Substitutions in a minibinder against a Mesorhizobium DUF1828 protein

The starting design is a three-helix minibinder of 94 residues, set against a DUF1828 domain-containing protein from Mesorhizobium.

Target sequence: MDHTANSVAKEVAQALSYARDTNGVPTVVTPLLYPGGGRVVLRMEQTPDGYIVSDFGSGRREAELMGGGHIYNQIARRAAERFAVRYDSHMIFDLEVPREALVAAAIAVGNASKSAVDATAEGLSEKRANDQRLVLWDILKGAFPNEPIHRGEKFTGHTDAWEFDAVVRLNDRPVLFELVTPYPAAVNSAIAKFLDVRDLGSEKTVRVAVPTVPEKTPHLSLLGRTARIISLDSPQEAFKLAA

Starting design: MSYDEFRLEYYKRLFSDYADQYGEEHGRSLEELKEALDELEELIEQGADDGEIEEGIEEMDEAMDDFMDEIDEDDFDDLSDDEIDDLFDRVLDR

The predicted pose of the binder on its target:
Amino acid sequence: MDHTANSVAKEVAQALSYARDTNGVPTVVTPLLYPGGGRVVLRMEQTPDGYIVSDFGSGRREAELMGGGHIYNQIARRAAERFAVRYDSHMIFDLEVPREALVAAAIAVGNASKSAVDATAEGLSEKRANDQRLVLWDILKGAFPNEPIHRGEKFTGHTDAWEFDAVVRLNDRPVLFELVTPYPAAVNSAIAKFLDVRDLGSEKTVRVAVPTVPEKTPHLSLLGRTARIISLDSPQEAFKLAA
Amino acid sequence: MSYDEFRLEYYKRLFSDYADQYGEEHGRSLEELKEALDELEELIEQGADDGEIEEGIEEMDEAMDDFMDEIDEDDFDDLSDDEIDDLFDRVLDR
């Protein structure tokens, strides 16, 4: 078994994509993945004017499966512009592609399709986070009806300035609220913020971590050593008493 | 196969999928979608001129958008161009 560097690279290159015939239609299965784990598959249809290269609507279908069909339409239109391909409200494609440009078109259509679905998934994740912030802000309006709720305000800790989801100031006592999703990176980020604020040594500052799903939140006891824990589903009175 | 025939094949498959999934609750809207699809198919089969076919495609796309707005309970506001560009920056620059 004699494998040179060129032999290994050739084997990998040949395995990354493959062609198949799906019901008489030539397709290329690319190495690109949608967020759901499916491959980006491109259809290549010969017409009298050249080739049509398309995702045949697979990107839109992926977005619909994750609940993002509406925003996908806007995102895919923008993806088509960014990659110099077309979007017809359903599929990402290119028209009148000469044979010698098929590889370039496949790359452009494939990247546009993948990036549109990736951006849709990112937008849905951001939308859910924003919805949870709205819930938090509504709770805080009820808990502190006579105080302004400063949203996304930076607060200077010992070493850095950190953005918090809400800051409420009670007679110049800052109360800092940060939503914590059950992601290890989100929990670690919140711990770092609260530790840096605690290191200021100000006894006036109140630090409140707000887990969105406390039963799934990793390192919750460590987080609780840096801030008071009040879950997002807690009654409004709990938030009021934290001050 | 022409581009118009290619688009029609896609719309037929999409309609079949939506009818299977939404037929019980959204039958009226599916009938409207089917009417737009049938009109487009007739234009293509008759060899209508490019302008008539383009109008049929626009009617089909409007019917699809209306259907999608109906089945989506609209938990999502429209994104601005800046918001979309920011999403692309995050996913392409990772």

The binder's first helix lies across the target's strands, with Tyr3 and Phe6 against target Ile52. Its second helix meets target His90 and Glu64. The following loop and third helix cover a helical surface that includes target Ile75, Arg78 and Ala119. All structures and binding effects here are computed, and none has been tested by experiment.

1. True or false: L14M weakens binding to the target. Prediction: false, binding strengthens, and L14M is kept. Binder Leu14 grazes target Arg61 and His90, while methionine grazes Arg61 and Glu64. The benefit may be indirect, since binder Tyr10 and Gln21 gain hydrogen bonds to target His90 and Arg61, respectively.

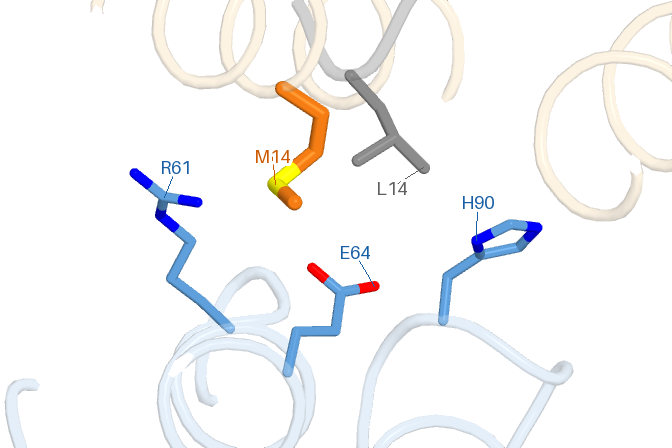
L14M, with the old side chain gray, the new one orange, and target Arg61, Glu64 and His90 blue. The close-ups each come from a single predicted structure, whose polar contacts are dashed; the description keeps to bonds found in a majority of the models.

2. Would L92V tighten or loosen the grip on the target? Prediction: likely neither, so Leu92 stays. The shorter valine gives up only glancing contact with target Arg82 and Ser115, which probably contributes little.

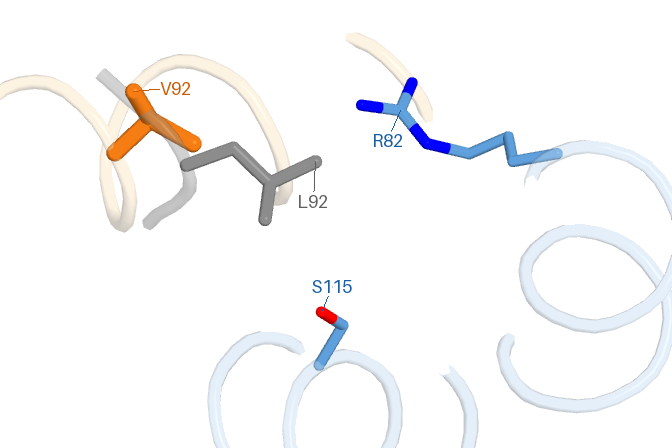
L92V beside target Arg82 and Ser115.

3. Is the binder improved by D75S? Prediction: apparently not; little changes, and Asp75 stays. Either side chain at this loop position only brushes target Lys127, suggesting that the charge is dispensable.

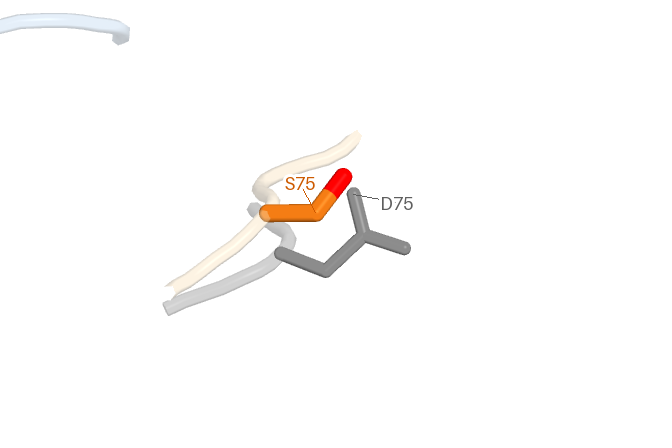
D75S, with no target residue near enough to draw.

4. Would the I44V mutant hurt the binder's grip? Prediction: no, binding should hold steady. Neither residue at this first-helix position keeps in contact with the target, and Ile44 stays.

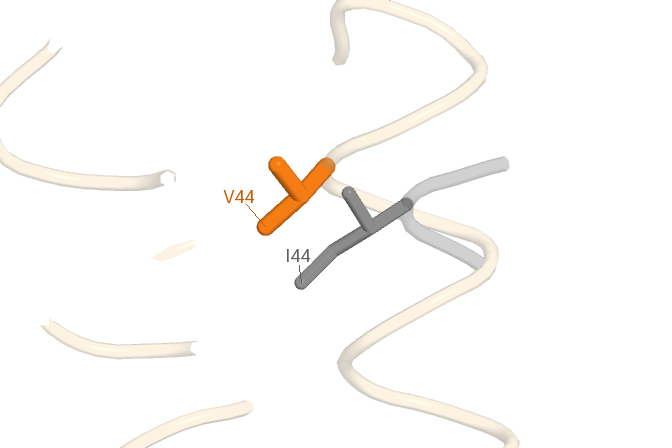
I44V, with no target residue near enough to draw.

5. True or false: L87R makes a weaker binder. Prediction: true, and Leu87 stays. In the third helix, leucine rests against target Ala119, Glu122 and Gly123. Arginine keeps only Gly123 of these and adds a salt bridge to target Glu126, which apparently cannot repay the lost nonpolar packing.

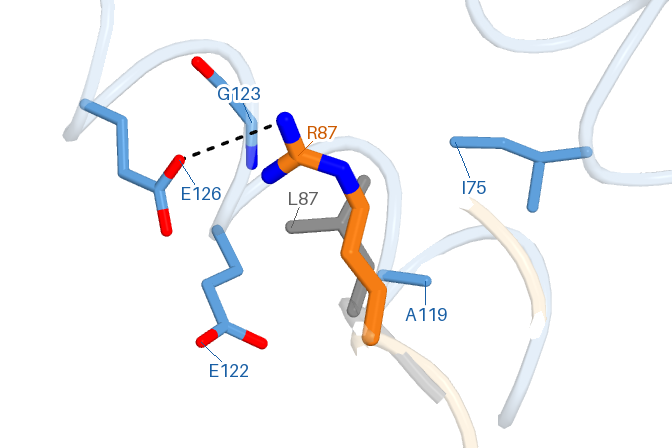
L87R among target Ile75, Ala119, Glu122, Gly123 and Glu126.

6. Would Y11L+M14Q+D61E tighten or loosen the grip? Prediction: tighten it, and all three are carried forward. Binder Leu11 loses the tyrosine's contact with target His90, but Gln14 hydrogen-bonds to that histidine. The longer acid at binder position 61 moves from His90 to bond with target Ser89, despite approaching the like charge of target Asp88. Binder Asp65 also gains hydrogen bonds to target Asn73 and His90. This rearranged polar network may explain the gain, though no single substitution can be credited.

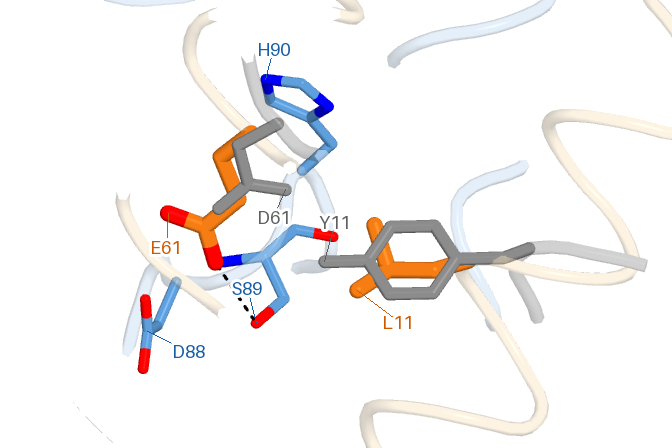
D61E and Y11L near target Asp88, Ser89 and His90.

7. Is the best design so far improved by D65A+D69Q? Prediction: it appears not; binding worsens greatly, and both are dropped. In the second helix, Asp65 forms a salt bridge with target Arg60 and hydrogen bonds with target Asn73 and His90, none of which alanine can make. Gln69 loses just a faint contact with target His70. Position 65 is the likelier cause, although this pair does not isolate it.

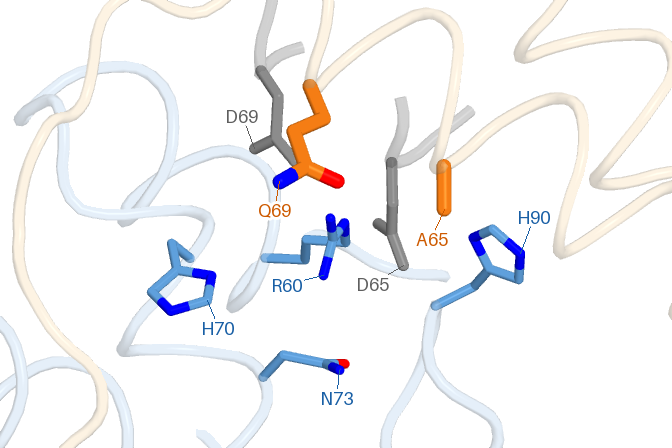
D65A and D69Q with target Arg60, His70, Asn73 and His90.

8. Would the F76R+L87F mutant hurt the grip? Prediction: yes, binding would weaken, so neither is kept. Binder Phe76 sits in the loop against target Ile71, Leu124 and Lys127, whereas arginine leaves that patch for target His70. Binder Phe87 adds contacts with target Ala119 and Glu126. Lost hydrophobic packing at 76, extra bulk at 87, or both could be responsible.

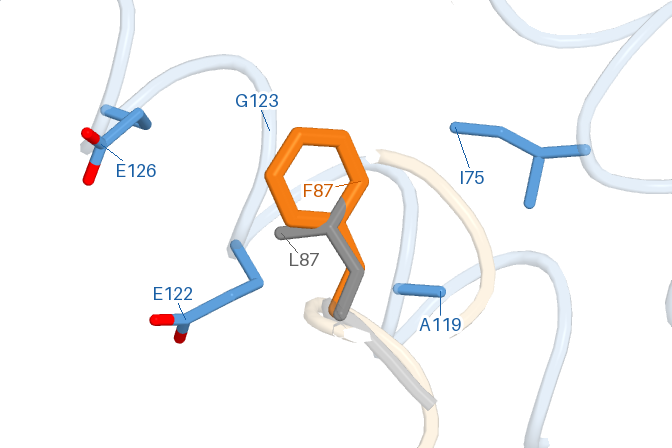
L87F among target Ile75, Ala119, Glu122, Gly123 and Glu126.

9. True or false: F76W weakens binding. Prediction: true, and the mutant is set aside. Tryptophan retains the contacts with target Ile71, Leu124 and Lys127 and adds His70. The contacts do not explain the decline, though the larger ring may fit less comfortably.

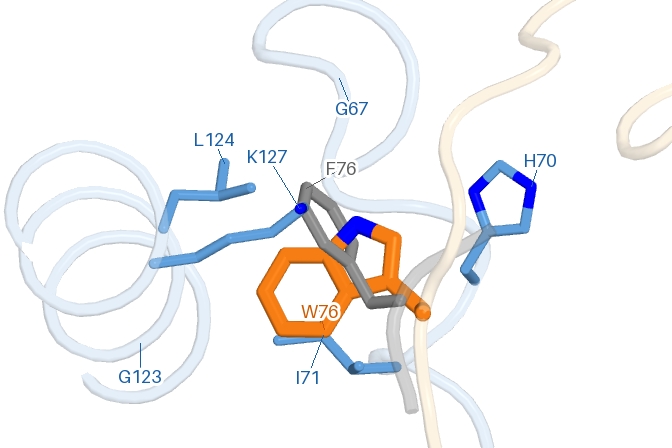
F76W with nearby target residues, including His70, Ile71, Leu124 and Lys127.

10. Would I84S tighten or loosen the grip? Prediction: loosen it, so Ile84 stays. From the third helix, isoleucine nestles against target Gln74, Ile75 and Arg78. Small, polar serine reaches only Ile75, probably leaving this surface poorly covered.

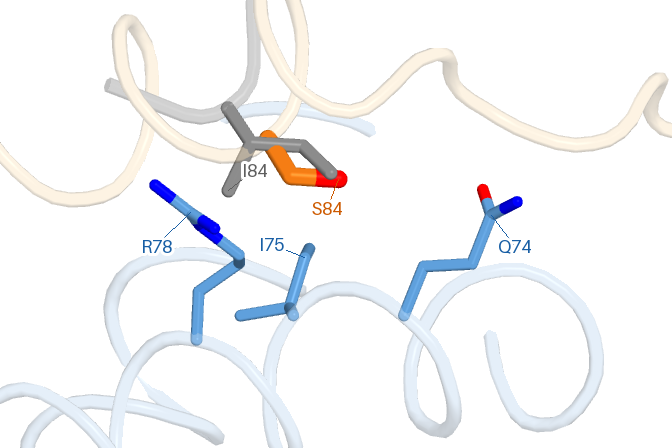
I84S against target Gln74, Ile75 and Arg78.

11. Is the binder improved by D77E? Prediction: it seems not; binding is much the same, and Asp77 stays. Both acids merely skim target Ile71 from the loop, and the added length finds no new partner.

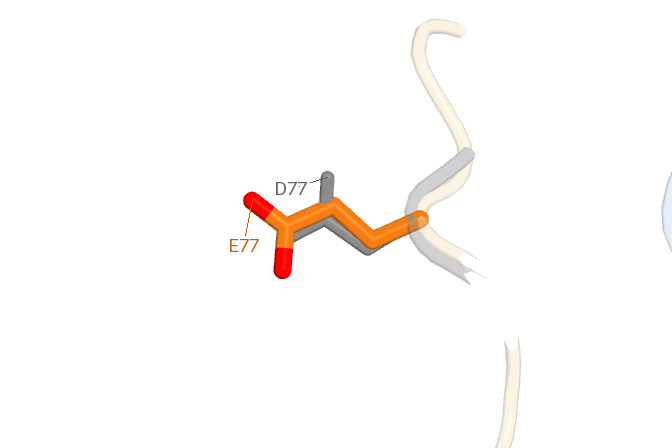
D77E, with no target residue near enough to draw.

12. Would the D65Y mutant hurt the grip? Prediction: yes, severely, and Asp65 stays. Tyrosine leans on target Asn73 and makes a backbone hydrogen bond with target Ser89, but forfeits the salt bridge to Arg60 and the hydrogen bonds to Asn73 and His90. Binder Tyr3 and Arg7 also lose their links to target Asp88. Together with the alanine-containing mutant, this suggests that the site needs a compact carboxylate.

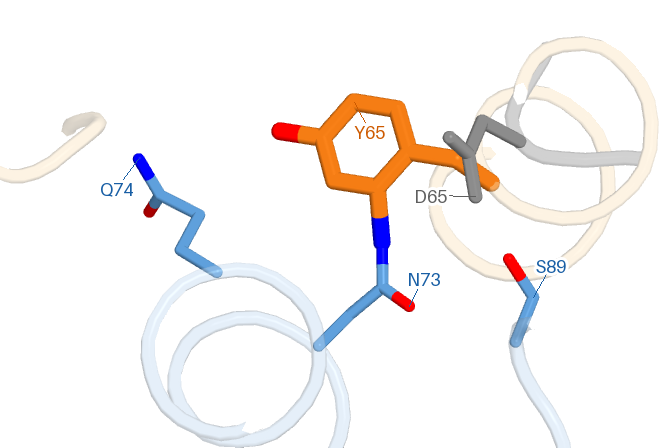
D65Y, with the old binder laid onto the new pose, near target Asn73, Gln74 and Ser89.

13. True or false: D72E makes a weaker binder. Prediction: false, it makes a stronger one, and D72E is kept. Binder Asp72, in the second helix, has no lasting target contact. Glutamate lies against target Gly67 and hydrogen-bonds to the backbone of Gly69 and His70. One more methylene plausibly brings the carboxylate within reach of those backbone amides.

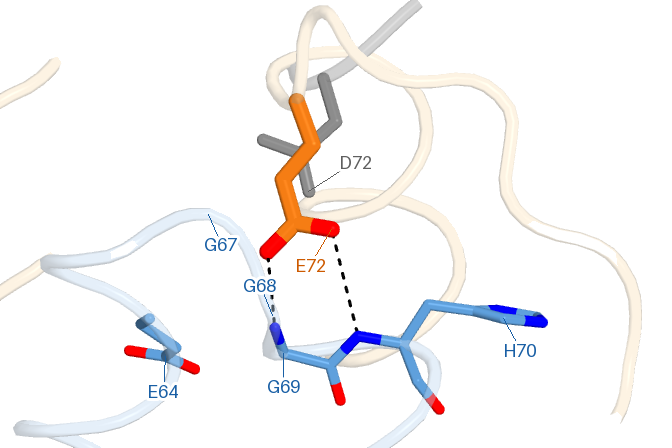
D72E beside target Glu64, Gly67, Gly68, Gly69 and His70.

14. Would E72L+L87Y tighten or loosen the grip? Prediction: loosen it greatly, so both are dropped. Binder Leu72 still touches target Gly67, but its side chain cannot hydrogen-bond to the target backbone. Binder Tyr87, like phenylalanine, adds contacts with target Ala119 and Glu126. The lost bonds and the aromatic bulk may both matter.

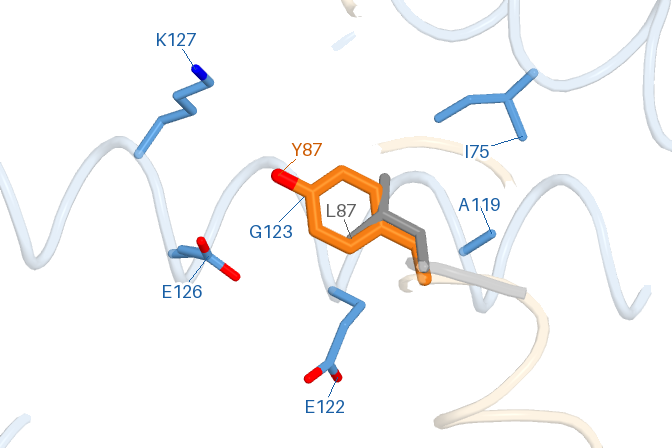
L87Y among target residues including Ala119, Glu122, Gly123 and Glu126.

15. Is the best design so far improved by Y10A+F76L? Prediction: it appears so, and both are kept. Binder Ala10 retains contact with target Phe56 and Met91 while releasing Gly57 and His90. Binder Leu76 holds target Leu124 and Lys127 but loses Ile71 and a backbone hydrogen bond to His70. Meanwhile, binder Phe6 and Leu11 gain contacts with target Ser54 and Ser89, respectively. Smaller side chains may let the binder settle better, but their separate effects are unknown.

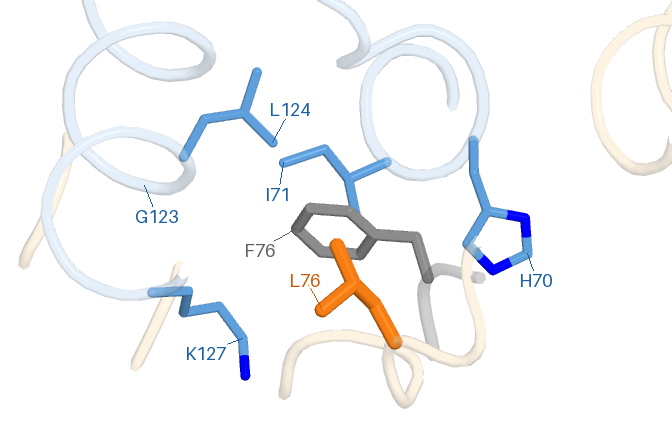
F76L with target His70, Ile71, Gly123, Leu124 and Lys127.

16. Would D75S hurt the grip in this changed setting? Prediction: no, binding should stay about level, and Asp75 remains. The aspartate now has no steady partner and serine only brushes target His70, again suggesting a peripheral position.

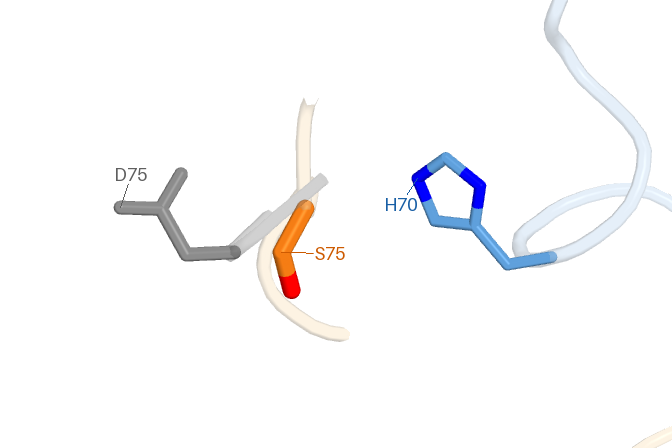
D75S near target His70.

The best design overall comes from mutant 15 and carries Y10A+Y11L+L14Q+D61E+D72E+F76L relative to the start. It is predicted to bind far better than the starting design, and its interface is modelled with confidence.

Final design: MSYDEFRLEALKRQFSDYADQYGEEHGRSLEELKEALDELEELIEQGADDGEIEEGIEEMEEAMDDFMDEIEEDDLDDLSDDEIDDLFDRVLDR

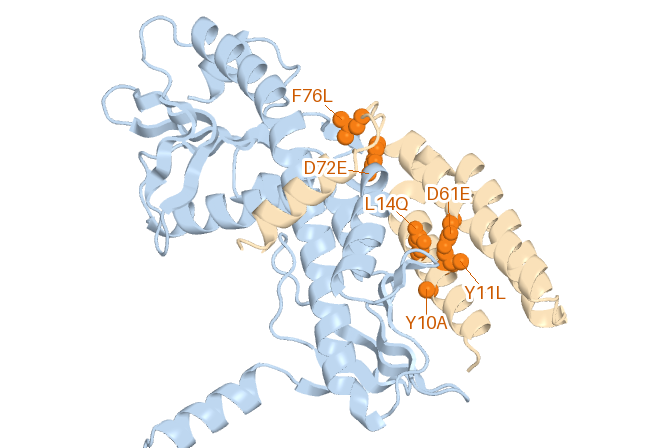
The final complex, with the target pale blue, the binder pale orange and the side chains that differ from the start as orange spheres.

The predictions favor a binder with a polar middle between two largely hydrophobic patches. In the middle, the clearest preferences are binder Asp65, facing target Arg60, Asn73 and His90, and binder Glu72, reaching the target backbone at Gly69 and His70. Binder Gln14 and Glu61 extend this network, though they are supported only as a group with Leu11.

On the target's helical side, the models favor aliphatic Ile84 and Leu87 in the binder. Binder Leu76 there and Ala10 on the strand side are favored as a pair. Binder Tyr3, Phe6, Leu79, Phe88 and Val91 supply further packing, and Asp85 pairs with target Arg78 and Arg82, but none of these is varied. The substitutions tried at binder positions 44, 75, 77 and 92 make little predicted difference.

The predictions argue against removing the acid at 65, or placing serine at 84, arginine at 87 or tryptophan at 76. Less certainly, because they occur only in combinations, leucine at 72, arginine at 76 and aromatic rings at 87 are also disfavored.